# A nanobody against a strand and its flanking helices

An exposed strand poses a double chemical problem: its backbone needs precisely aligned hydrogen-bond partners, while the surrounding side chains mix polar and nonpolar surface. Our site, built from strands and helices, lies on a YbaB/EbfC DNA-binding family protein from Catellatospora.

Target sequence: MFGDPEEGYRRVDDWQAAIEARAARARELAQRQSELGATVSVAEGSVTATVDHSGRLTTLKLDDRVRGWSLEKLSRTVIEANDAARQAVRTQLDQLIDEAGLRDAP

Starting nanobody (VHH): QVQLVESGGGLVQPGGSLRLSCAASGFTLSDYNVAWFRQAPGKEREGVSWLNSLLDSTTYVDSVKDRFTISRHNANNTVYLQMNMLKPEDTAIYYCAAIDPVFYSRGTSGYQYWGQGTQVTVSS

The predicted pose of the binder on its target:
């Protein structure tokens, strides 16, 4: 007889489907976040920095113009570029989160 | 009117070559990062090649590296994808897309302009 056992199976299946859907959405969002980054150029193109979604500096390009700079000016300018790139990627991540919220809204 | 238009797709035999064009109207393409994406039947749209305007650099997904070349021709507001040594697995609709040069995305998120796509079929 199928009384409570079949009802229990259906509830467990519904709960498992909800868990799996939430997990799949979380993986999709994490994947989309991992694909983002930003590139920022400062000092009229003298220093260009790229950061990934986690804010890690992945590319640093220095124009030949920096050869005439002091090491202190170069160091400060690299930090400036890195900071600007991190701020830009944060903006992009915020937009992705907003898009995800809008897609989930009723 | 602002748009991107792809062209240059077609039917080609394995080992053959095609050159895709992505022409922009209504905006200056050299002010953007440009990417090529492709979508095979039953699959998600995937990135193929990226042109970073601020770094003046190009990158490629491993499966097309050394076979495909992305390039920009500013005089005609066009980006190209030269595809050599084509394989059946390259069969897909190819799309170009543009994103603000401050941002990059290896996935489809963030791209502001998209073309309609051009079909590439590699078949014996």
């Amino acid at each position: 007889m199928f009384g409570d056992p079949e009802e229990g199976y259906r509830r467990v299946d519904d709960w498992q489907a909800a868990i799996e859907a939430r997990a799949a959405r979380a993986r999709e969002l994490a994947q989309r976040q991992s694909e983002l980054g930003a590139t920022v150029s400062v000092a009229e193109g003298s220093v260009t920095a790229t950061v990934d979604h986690s804010g890690r500096l992945t590319t640093l390009k220095l124009d030949d113009r920096v050869r005439g700079w002091s090491l202190e000016k170069l160091s400060r300018t690299v930090i400036e570029a890195n900071d600007a790139a991190r701020q830009a990627v944060r903006t992009q991540l915020d937009q992705l989160i907003d898009e995800a919220g809008l897609r989930d809204a009723p | 009117q602002v748009q991107l238009v792809e062209s240059g797709g077609g039917l080609v035999q394995p080992g053959g070559s095609l050159r895709l064009s992505c022409a922009a109207s209504g905006f200056t393409l050299s002010d953007y990062n440009v990417a090529w994406f492709r979508q095979a039947p039953g699959k998600e749209r995937e990135g193929v090649s990226w042109l970073n305007s601020l770094l003046d650099s190009t990158t490629y997904v491993d499966s097309v590296k050394d076979r495909f070349t992305i390039s920009r021709h500013n005089a005609n507001n066009t980006v190209y994808l030269q595809m050599n040594m084509l394989k059946p697995e390259d069969t897909a609709i190819y799309y170009c897309a543009a994103i603000d040069p401050v941002f990059y995305s290896r996935g489809t998120s963030g791209y502001q302009y998209w073309g309609q796509g051009t079909q590439v079929t590699v078949s014996s």

All structures and binding changes here are computed predictions, with nothing measured at the bench. Numbering is sequential along each chain rather than by an antibody scheme, and residues belong to the binder unless marked as the target's.

At the start, CDR3 pairs its backbone with target E35, G37 and T39, while CDR2 rests on the strands. Each mutant is made from, and compared with, the parent sequence, meaning the best design so far.

## CDR3 along the strand

The first mutant is P101A/F103Y. In CDR3, P101 grazes target T39, and F103 lies against target helix residues A88 and Q92. The predicted result is a gain in binding, and both substitutions enter the parent sequence. The new residues keep the same partners, so the contacts neither explain the gain nor show which substitution matters.

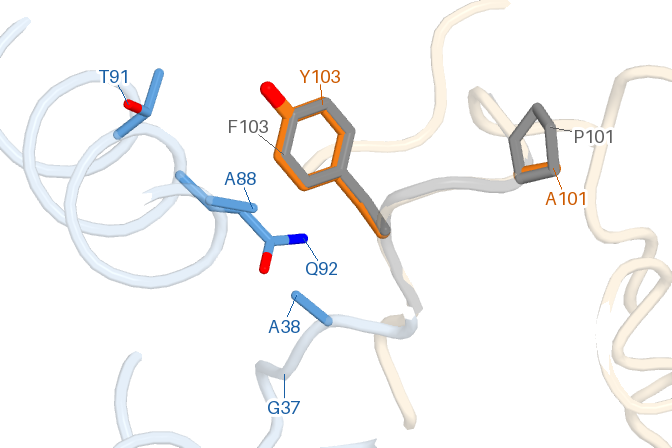
P101A/F103Y near target A88 and Q92, with old side chains gray, new ones orange and target residues blue. Throughout, dashed lines are the polar contacts of just the one model drawn; a bond that most other predictions lack is treated as absent in the text.

D100P changes a CDR3 residue with no lasting target contact. Predicted binding is up, and P100 is carried forward. Proline makes no stable contact either, but its ring restricts the backbone and may hold the loop in a shape suited to pairing.

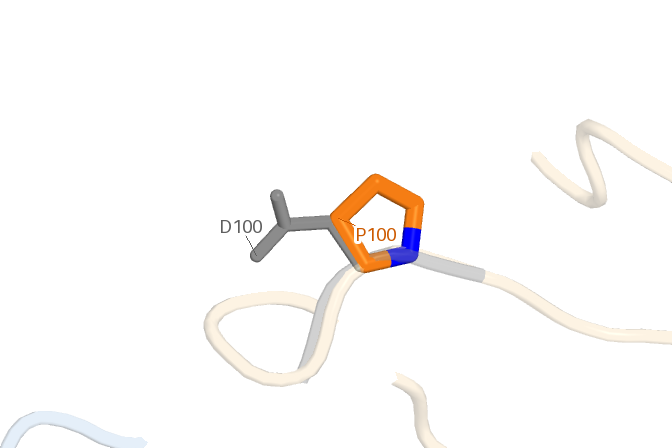
D100P, with no target residue near enough to draw.

L54Y/V102Y/Y104L spans two loops. L54 in CDR2 rests on target T39, and V102 pairs backbones with that residue. Y104 pairs with target G37 and covers target L36, G37, A38 and T50. This mutant is predicted to bind more weakly than the parent sequence. Backbone pairing survives, Y54 reaches target S41, and N52 settles against target T39. L104 gains a backbone hydrogen bond to target Q92 but leaves target L36 and T50. Added bulk or lost coverage could be responsible.

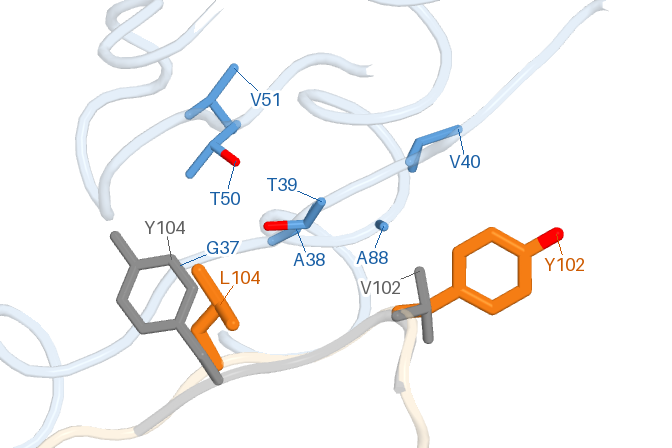
Y104L and V102Y beside target G37, A38, T39 and T50.

G107P replaces a CDR3 glycine that only brushes target E35. In the model, this form performs far worse than the parent sequence, and no reliable bound arrangement emerges. Proline may forbid a backbone conformation that glycine adopts easily.

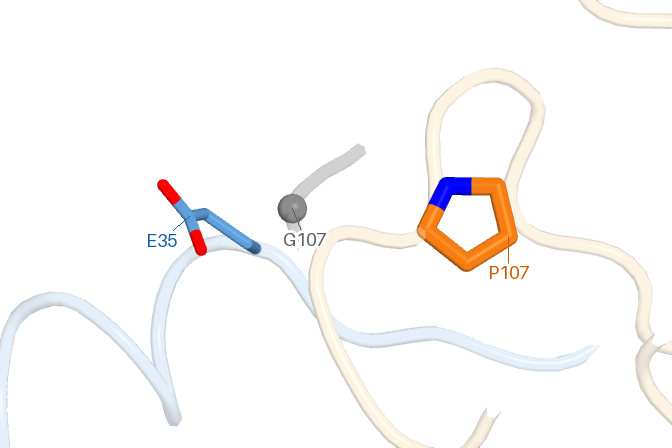
G107P laid onto the earlier design's pose, beside target E35.

## Supporting positions and the strand contact

V34T places a hydroxyl at a CDR1 position with no persistent target contact. The computed result is parity, so the parent sequence keeps valine. Threonine also stays off the target, and its similar shape probably disturbs little.

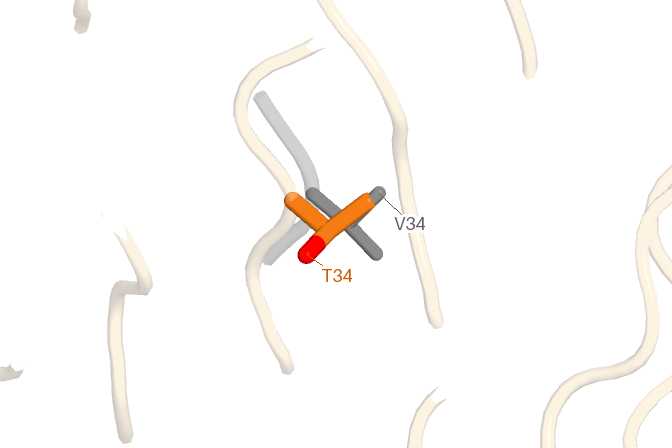
V34T, with no target residue within drawing range.

V34T/S53T/Y104T combines that substitution with changes at S53, a noncontacting CDR2 residue, and Y104, which spreads over target L36 to A38 and T50. Predicted binding is up, and all three join the parent sequence. T104 keeps its packing and backbone pairing with target G37 and adds a side-chain hydrogen bond to that glycine's backbone. Its own backbone bonds to target Q92. The ring's wider coverage goes, as does R106's packing against target E35. A short, strand-favoring hydroxyl residue plausibly suits exposed backbone, although the gain cannot be assigned to T104 alone.

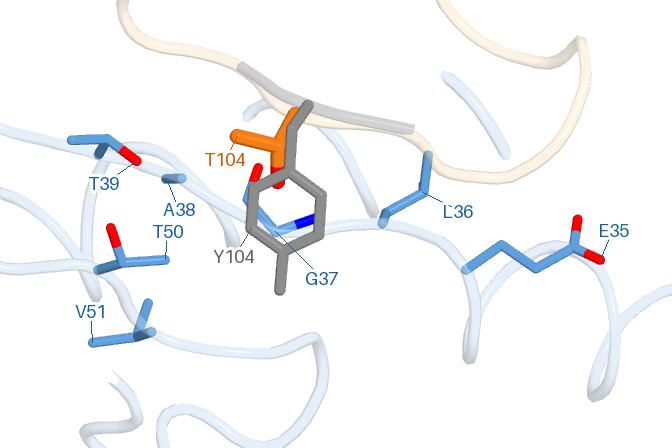
Y104T opposite target L36, G37, A38 and T50.

## CDR2 on the face of the strands

In L55Y/R106K, the original leucine nestles among target T39, T48, T59 and K61, with a backbone hydrogen bond to that lysine. R106 pairs backbones with target E35. The mutant is expected to bind more weakly than the parent sequence. Y55 adds packing and hydrogen bonds with target T50 but loses the bond to target K61. K106 stays paired and leans on target E35, while T104 loses its packing against target G37. The larger ring may shift the binder's seating.

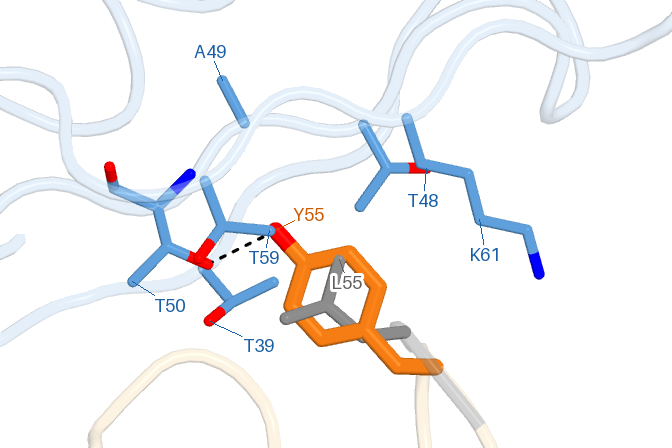
L55Y among target T39, T48, T50, T59 and K61.

L55F changes the same leucine alone. This form performs far worse in the prediction. Phenylalanine also reaches target T50, but the hydrogen bond to target K61 disappears, along with that from T104 to target Q92. Both aromatic mutants suggest that a ring fits here at the expense of backbone alignment.

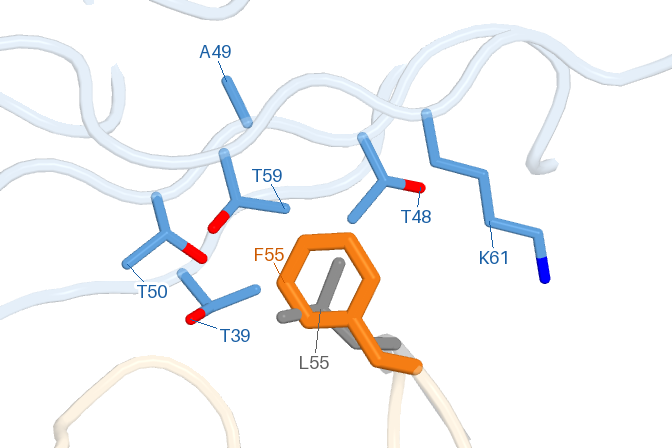
L55F among target T39, T48, T50, T59 and K61.

## CDR3 beside the helices

S105I replaces a serine that lightly touches target E35, L36 and Q92. The computed result is a large loss of binding. Isoleucine presses on target L36, and Y103 leaves target A88. T104 trades its side-chain bond to target G37 and its bond to target Q92 for bonds to target T39. Extra bulk apparently displaces the neighboring residues.

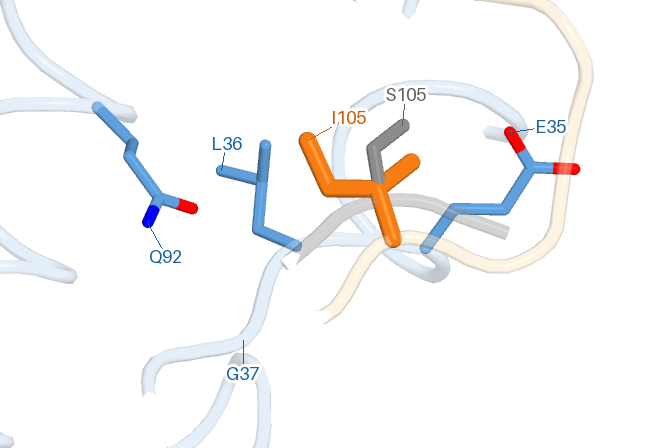
S105I beside target E35, L36, G37 and Q92.

V102Y/Y103V/R106K alters the backbone partners of target T39 and E35, plus the ring lying on target A88 and Q92. Predicted binding is down. The pairings persist, but V103 no longer reaches target A88, T104 loses its bond to target Q92, and S109 switches from target R32 to E35. Poorer coverage of the helix is one possible cause.

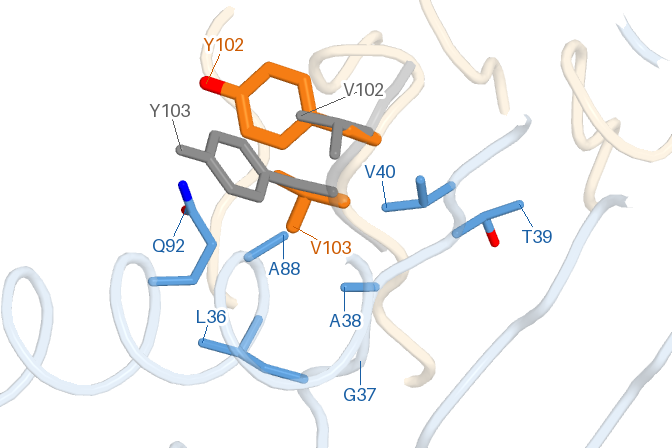
Y103V and V102Y near target T39, A88 and Q92.

G107R puts a long cationic side chain on the glycine skimming target E35. Carrying it, the nanobody is predicted to bind far more weakly. Arginine lies against target R32 and E35, while L55 loses its packing on target K61. Since proline also fares badly, glycine's small size or backbone freedom probably matters.

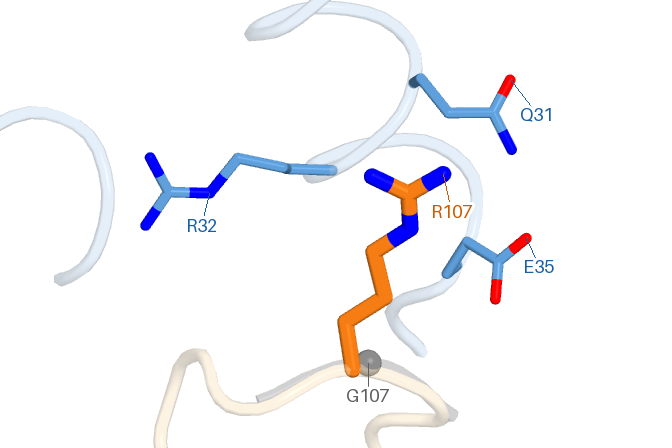
G107R beside target Q31, R32 and E35.

## Across the CDR2 and CDR3 contacts

L54P/T104K/S109G changes the leucine on target T39, the threonine bonded to target G37 and Q92, and the serine bonded to target R32. The modelled form performs far worse than the parent sequence. P54 retains its contact, but K104 lacks the side-chain bond to target G37, and G109 gives up target R32, merely grazing target L36. Losing these hydroxyls is a plausible cause.

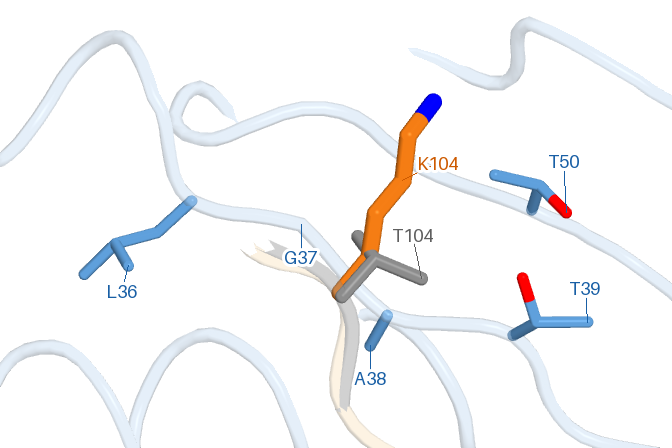
T104K opposite target L36, G37, A38 and T50.

Y103F removes the hydroxyl from the ring on target A88 and Q92. The predicted result is parity, and tyrosine stays. Phenylalanine holds the same contacts, suggesting that the ring does the work.

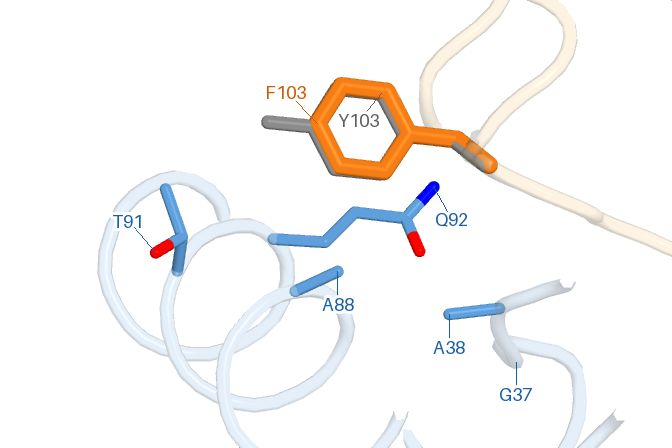
Y103F beside target A88, T91 and Q92.

L54P alone replaces the leucine resting on target T39. Computed binding is flat, and leucine stays. Proline still meets that threonine, so the loss with L54P/T104K/S109G probably arises from one or both of the other substitutions.

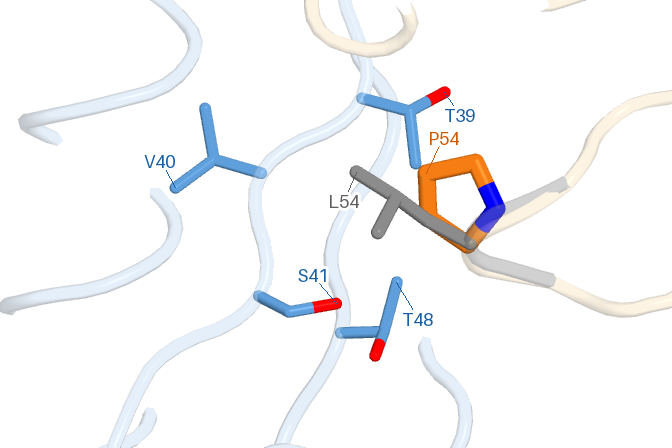
L54P near target T39, V40, S41 and T48.

L54T/S105G/S109R alters that leucine, the serine brushing target E35, L36 and Q92, and the serine bonded to target R32. The mutant is expected to bind far more weakly and cannot be placed with confidence. Glycine might loosen the loop, or arginine might repel target R32, but there are no dependable contacts to tell us.

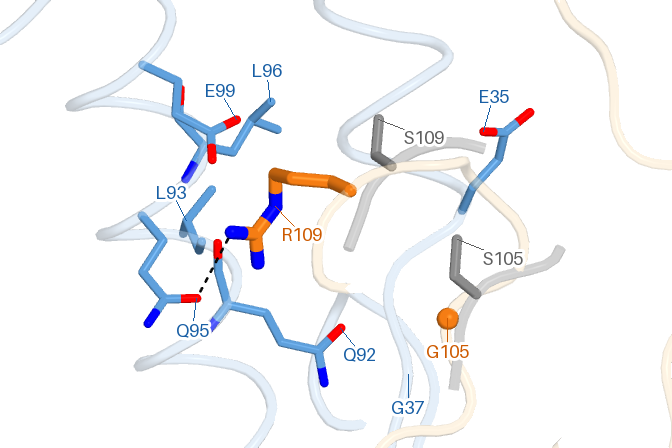
S109R and S105G with target E35, Q92, L96 and E99.

V102L/Y103T/T104Y changes consecutive residues facing target T39, the A88/Q92 patch and G37, respectively. This form performs far worse in the model. L102 adds contact with target V40, and Y104 regains its broad coverage. However, T103 misses target A88, and position 104 loses its side-chain bond to target G37 and its bond to target Q92. The extra packing seemingly cannot compensate.

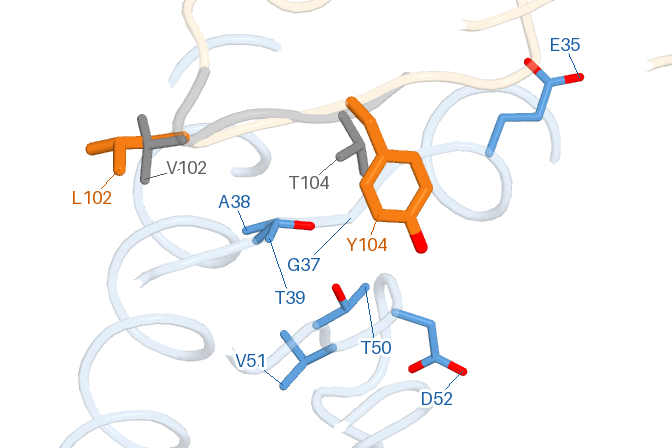
T104Y and V102L along target G37, A38, T39 and T50.

L55Q/V102F/Y103S replaces the leucine among target T39, T48, T59 and K61, the valine paired with target T39, and the ring on target A88 and Q92. The result is a large predicted loss, with no trustworthy bound structure. Making both packing residues polar may remove much of the hydrophobic support, though F102 could also contribute.

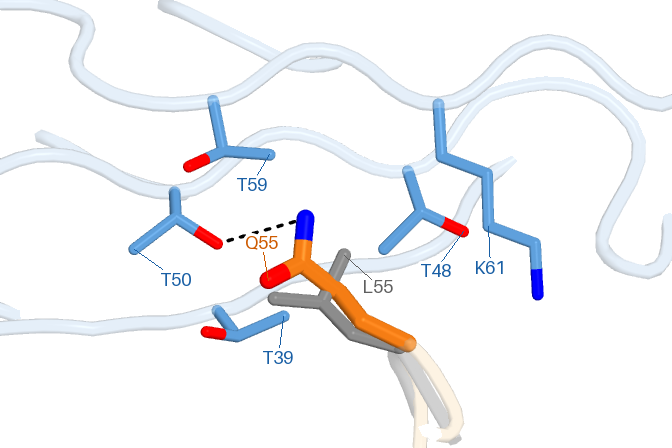
L55Q with target T39, T48, T59 and K61.

S105L revisits the serine lightly touching target E35, L36 and Q92. Predicted binding is sharply down, and the binder's placement is uncertain. Together with S105I, this suggests little room for a large hydrophobic side chain.

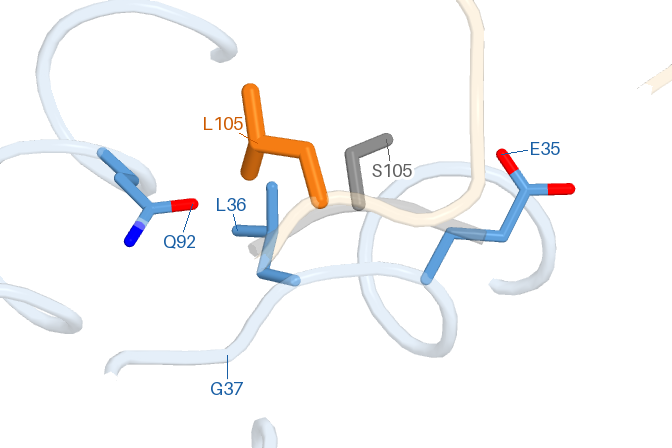
S105L with target E35, L36, G37 and Q92.

## The whole interface

The best design carries V34T/S53T/D100P/P101A/F103Y/Y104T. It is predicted to bind far better than the starting nanobody, with a confidently modelled interface.

Final sequence: QVQLVESGGGLVQPGGSLRLSCAASGFTLSDYNTAWFRQAPGKEREGVSWLNTLLDSTTYVDSVKDRFTISRHNANNTVYLQMNMLKPEDTAIYYCAAIPAVYTSRGTSGYQYWGQGTQVTVSS

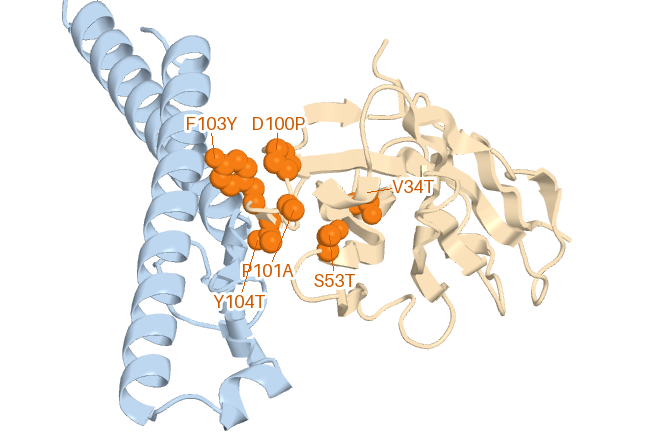
The final complex, with the target pale blue, the binder pale orange and side chains that differ from the start as orange spheres.

The predictions favor a CDR3 whose backbone at positions 102, 104 and 106 pairs with target T39, G37 and E35. Proline at 100 appears to support this loop indirectly. Position 103 suits an aromatic ring, tyrosine or phenylalanine, against target A88 and Q92. Small hydroxyl residues seem to suit 104 and 109, bonding to target G37 and R32, although that evidence comes from combined substitutions. In CDR2, N52 bonds to target T39, leucine is favored at 55, and position 54 tolerates leucine or proline.

The predictions disfavor aromatic rings at 55, bulky hydrophobic residues at 105, and proline or arginine in place of G107. On this surface, a larger side chain that gains contacts while disturbing the existing ones tends to lower predicted binding.